# Fitting a minibinder to ATP synthase subunit delta

The starting design is a 73-residue minibinder that rests two strands, two helices and their connecting loops against a mostly helical surface. Its target is ATP synthase subunit delta from Actinomycetota, possibly just one domain of it. All structures and binding outcomes here are computed rather than measured.

Target sequence: MSETSVARVYAQALFDAAREAGAVERVGGELGEFVAALAVSAPLRHALHDPQIDSEAKRRVVGELTREAQPLLANTLQLMLQKGRAAAIPGLAEHYGHLAAREAEIVTVEVTTAVALKGASRERLAEKVRAATGRRVEIAERVDPAVIGGLVLRVGDTIVDGSVRARINQLRRRLQTAEV

Starting design: DSDDDIDPEIRVLKDGNFLVEVGGRTYRIRKSMLEKVYEATKRLVPKGLVSGMTPEERQANLSFLRDMLDAAQ

The binder's strands cover target A36 and V40, while its first helix reaches target L44 and L65. From the second helix, binder N61 hydrogen-bonds to the target's backbone. Each trial changes the baseline, meaning the best design so far.

## Around target V40 and P43

Problem: What do V20→F, Y27→S and N61→M do together?

Solution: Predicted affinity holds steady, and the baseline stays. F20 additionally reaches target A39, but S27 gives up target G32 and V35. M61 remains beside target V40 and P43 without asparagine's hydrogen bonds. Gains and losses may cancel.

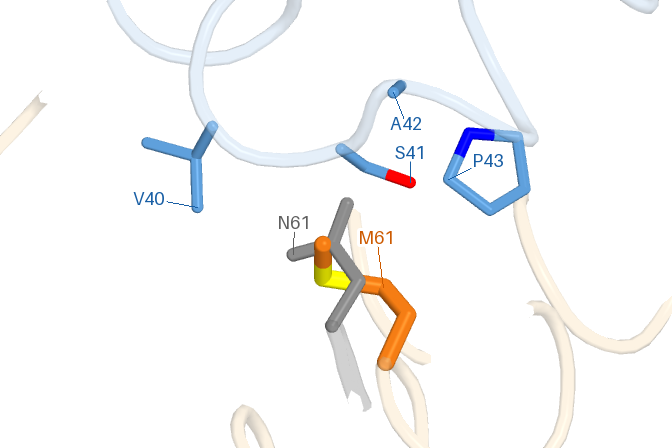
N61→M beside target V40, S41, A42 and P43, with the old side chain gray, the new one orange and target residues blue. The close-ups each come from a single predicted structure, whose polar contacts are dashed; the text follows the consensus of the predictions, so the two can differ.

Problem: How do R25→H and M53→I fare?

Solution: Predicted affinity increases, and both enter the baseline. H25 loses arginine's faint contact with target E94 and G97. I53 meets target A42, P43 and H46, as methionine did. The stiffer isoleucine may fit better, though either change could be responsible.

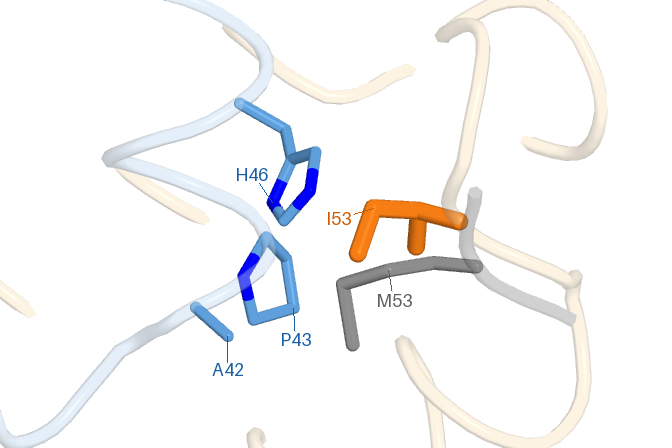
M53→I with target A42, P43 and H46.

Problem: What follows from D5→M and I29→L?

Solution: The pair is predicted to be helpful and is carried forward. M5 makes no lasting contact, while L29 keeps target E33, A36 and A37 and adds V40. Leucine's shape may cover this largely nonpolar patch better, but its effect is not isolated.

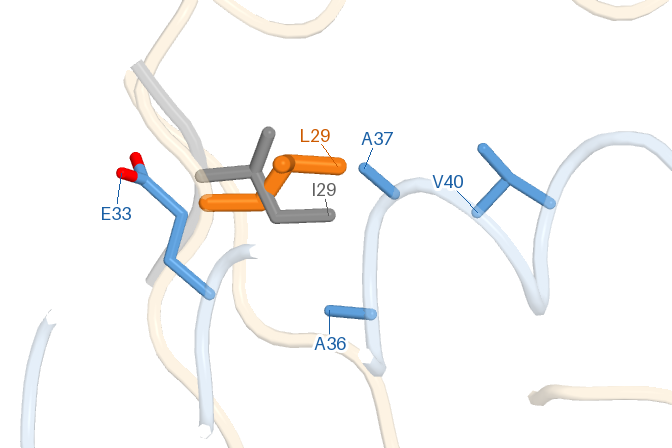
I29→L with target E33, A36, A37 and V40.

## Along the binder's first helix

Problem: What about D1→F with L44→M?

Solution: They are predicted to be harmless, but are not adopted. F1 finds target L38, R45 and P90, and M44 occupies much the same hydrophobic site, exchanging target I53 for K58. The added contacts bring no evident benefit.

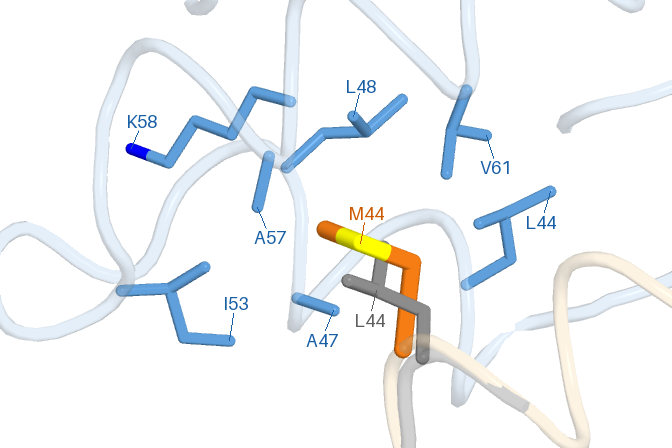
Binder L44→M among target L44, A47, I53, K58 and V61.

Problem: How does the design respond to L34→Y and V37→D?

Solution: Predicted affinity is far lower, so both are dropped. Binder V37 lay against target A37, and L34 grazed target V40. The variant cannot be placed reliably, leaving its contacts unknown. Burying aspartate's charge is one plausible cost, and tyrosine's bulk another.

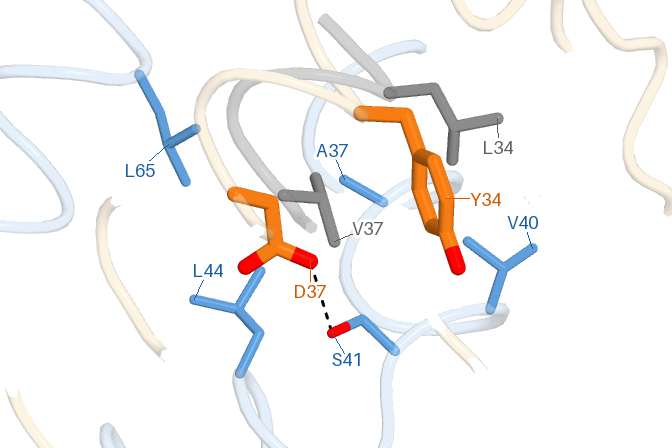
V37→D and L34→Y near target A37, V40, L44 and L65.

Problem: Where do M33→R and L65→H lead?

Solution: They are predicted to be very harmful and are discarded. R33 trades methionine's nonpolar contacts with target A37 and L65 for a hydrogen bond to the latter's backbone. Binder H65 loses target V40. Polar groups probably replace this hydrophobic cover poorly.

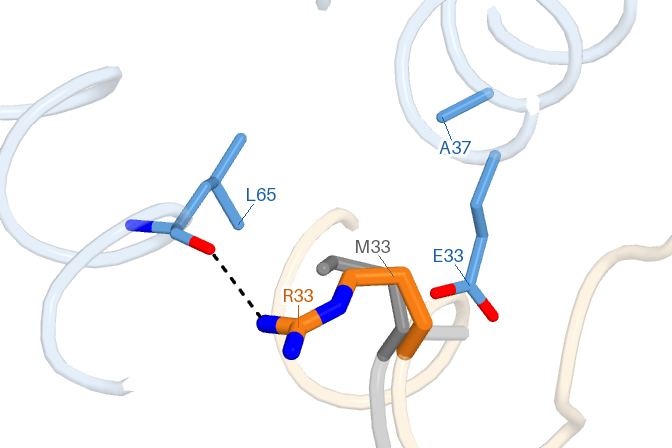
M33→R with target E33, A37 and L65.

## The strand edge and its neighbours

Problem: What is the effect of V22→M and Y27→Q?

Solution: Predicted affinity is about the same, and the baseline stands. M22 keeps target A39 and adds A36. Q27 still meets target G32 and A36, suggesting that this edge does not require a ring.

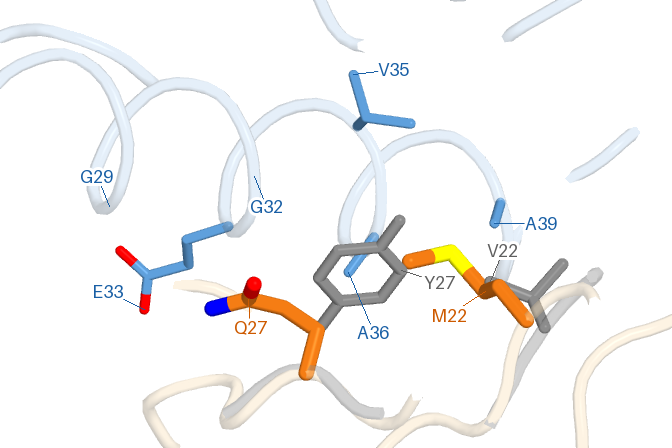
Y27→Q and V22→M near target G32, A36 and A39, with the old binder laid onto the new pose.

Problem: How do D3→I, Y27→M and A40→L compare with the baseline?

Solution: The trio is predicted to be neutral and is set aside. I3 only brushes target R45, and M27 preserves tyrosine's partners. L40 extends to target E64 and L65, but binder V22, M33 and L44 shed contacts, perhaps offsetting that gain.

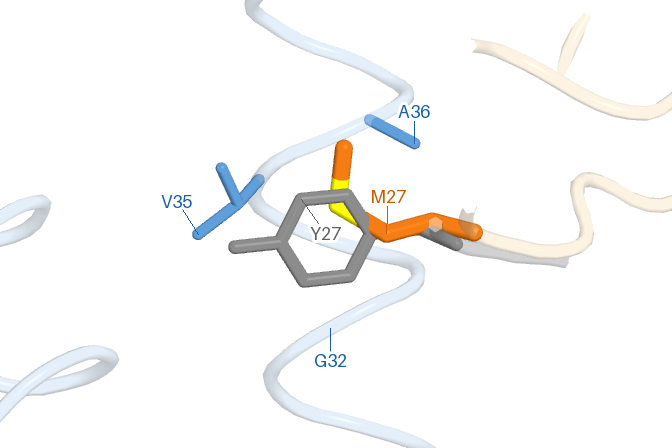
Y27→M with target G32, V35 and A36.

Problem: What happens with Y27→F and V37→I?

Solution: Predicted affinity decreases, and neither is kept. F27 loses target V35. I37 gains target L44 and L65, yet binder L29 slips off target V40. Since position 27 accepts quite different residues in other trials, crowding at 37 seems the likelier cause.

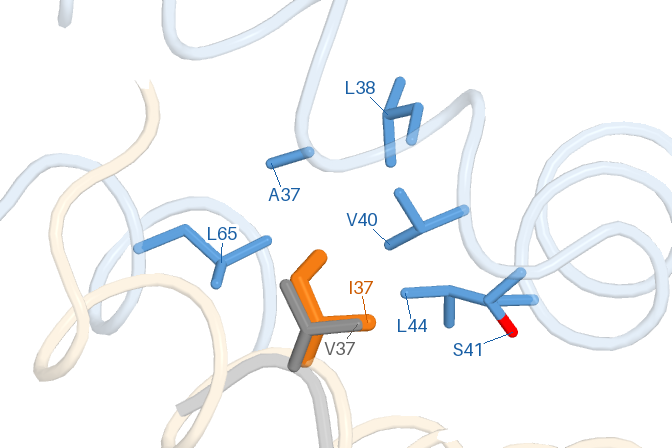
V37→I among target A37, V40, L44 and L65.

## The binder's second helix and third strand

Problem: What comes of E57→D and N61→F?

Solution: Predicted affinity decreases sharply, leaving the baseline in place. D57 loses a marginal contact with target P43. F61 touches target A42 and P43 but forfeits the hydrogen bonds to target V40 and S41. Methionine also lacked such bonds in the neutral first trial, so the rigid ring may be the difficulty.

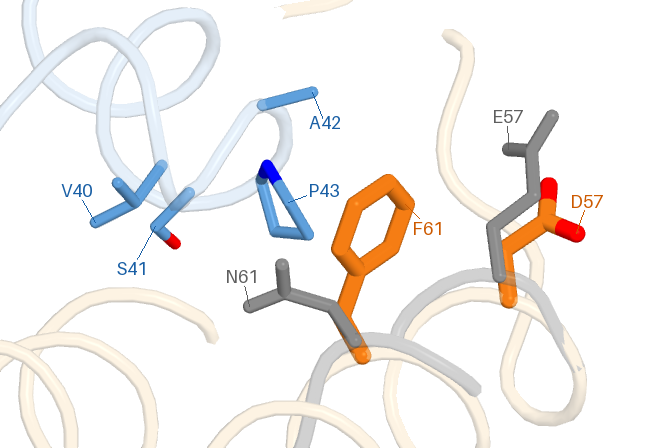
N61→F and E57→D near target V40, S41, A42 and P43.

Problem: What do R28→A and F64→H do?

Solution: Together they are predicted to be harmless, and the baseline is unchanged. Both old side chains only skimmed the target. A28 remains at the fringe and H64 has no regular partner, which fits the flat result.

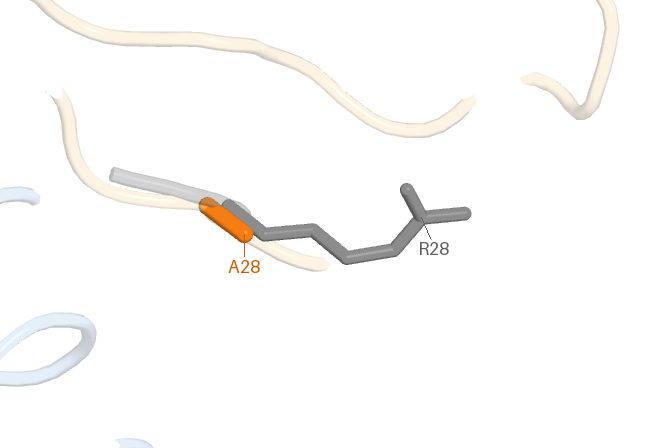
R28→A, with no target residue close enough to draw.

Problem: How does the combination of L29→V, R58→V and N61→M fare?

Solution: It is predicted to be harmful and is rejected. V58 settles against target P43, and M61 again loses the hydrogen bonds. The shorter V29 lets go of target A36, A37 and V40. That retreat is the leading suspect, because M61 was tolerated in different company.

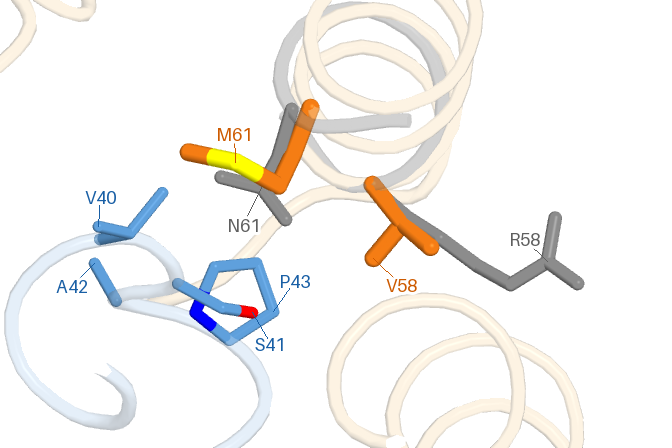
N61→M and R58→V with target V40, S41, A42 and P43.

## The loops and the core they flank

Problem: What results from S2→P, I6→A and G23→R?

Solution: Predicted affinity is higher, making this the new baseline. None of these positions had a stable contact before. P2 now lies against target R45, H46 and H49, with a backbone hydrogen bond to R45, which A6 grazes. R23 meets target P90 and forms a salt bridge with target E94. The wider footprint probably helps, though no single change can be credited.

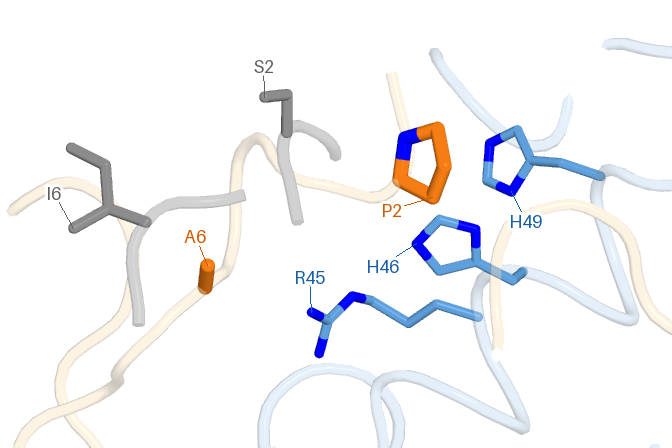
S2→P and I6→A near target R45, H46 and H49, with the old binder laid onto the new pose.

Problem: What about A40→I with I53→L?

Solution: Predicted affinity hardly moves, and neither is retained. I40 exchanges target L44 for V61 and L65, while binder L44 loses part of its hydrophobic site. L53 keeps target A42, P43 and H46, suggesting some freedom of shape there.

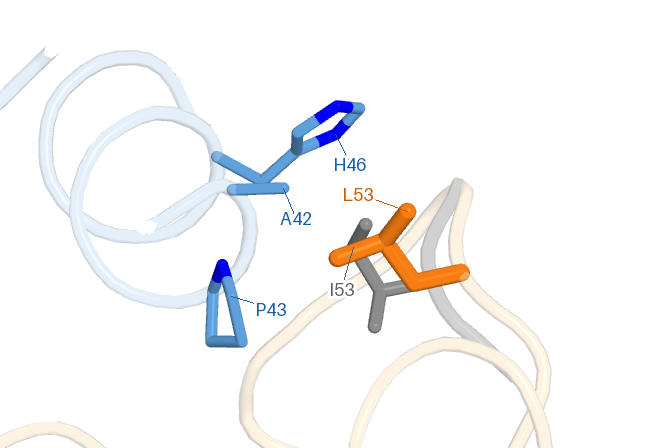
Binder I53→L with target A42, P43 and H46.

Problem: Where do L29→D and G52→S take the design?

Solution: Predicted affinity is much lower, and the baseline stays. S52 gains a hydrogen bond to target H46. However, D29 loses target A37 and V40 and puts a negative charge beside target E33, while binder R30 loses its backbone hydrogen bond to that glutamate. Repulsion and lost packing probably dominate.

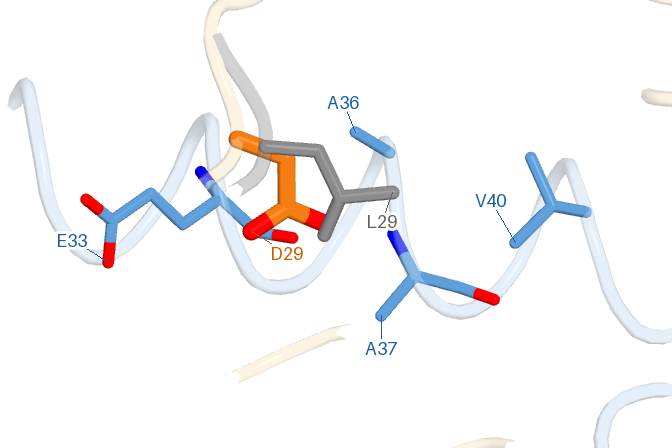
L29→D with target E33, A36, A37 and V40.

## The whole interface

The best design carries S2→P, D5→M, I6→A, G23→R, R25→H, I29→L and M53→I. Its predicted affinity is far higher than the starting design's, and its interface is modelled with confidence.

Final design: DPDDMADPEIRVLKDGNFLVEVRGHTYRLRKSMLEKVYEATKRLVPKGLVSGITPEERQANLSFLRDMLDAAQ

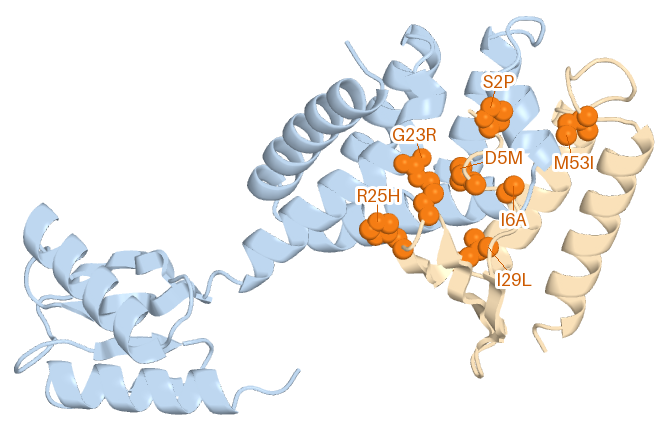
The final complex, with the target pale blue, the binder pale orange and changed side chains as orange spheres.

The predictions favor a close-fitting hydrophobic core. Binder L29, M33, V37 and L65 cover the surface around target A36, A37, V40 and L65. Binder position 44 suits leucine or methionine near target A47 and V61, and position 53 suits an aliphatic side chain beside target P43. Binder N61 supplies compact hydrogen bonding at target V40 and S41.

At the rim, the favored design pairs binder R23, R30 and R43 with target E94, E33 and E64, respectively, and brings binder P2 and M5 against target R45. Binder positions 27, 28 and 64 look more permissive.

Because the changes came in groups, the cautions are inferences. The predictions argue against acidic residues at binder positions 29 and 37, a shorter side chain at 29, extra bulk at 37, polar replacements at 33 and 65, and an aromatic ring at 61.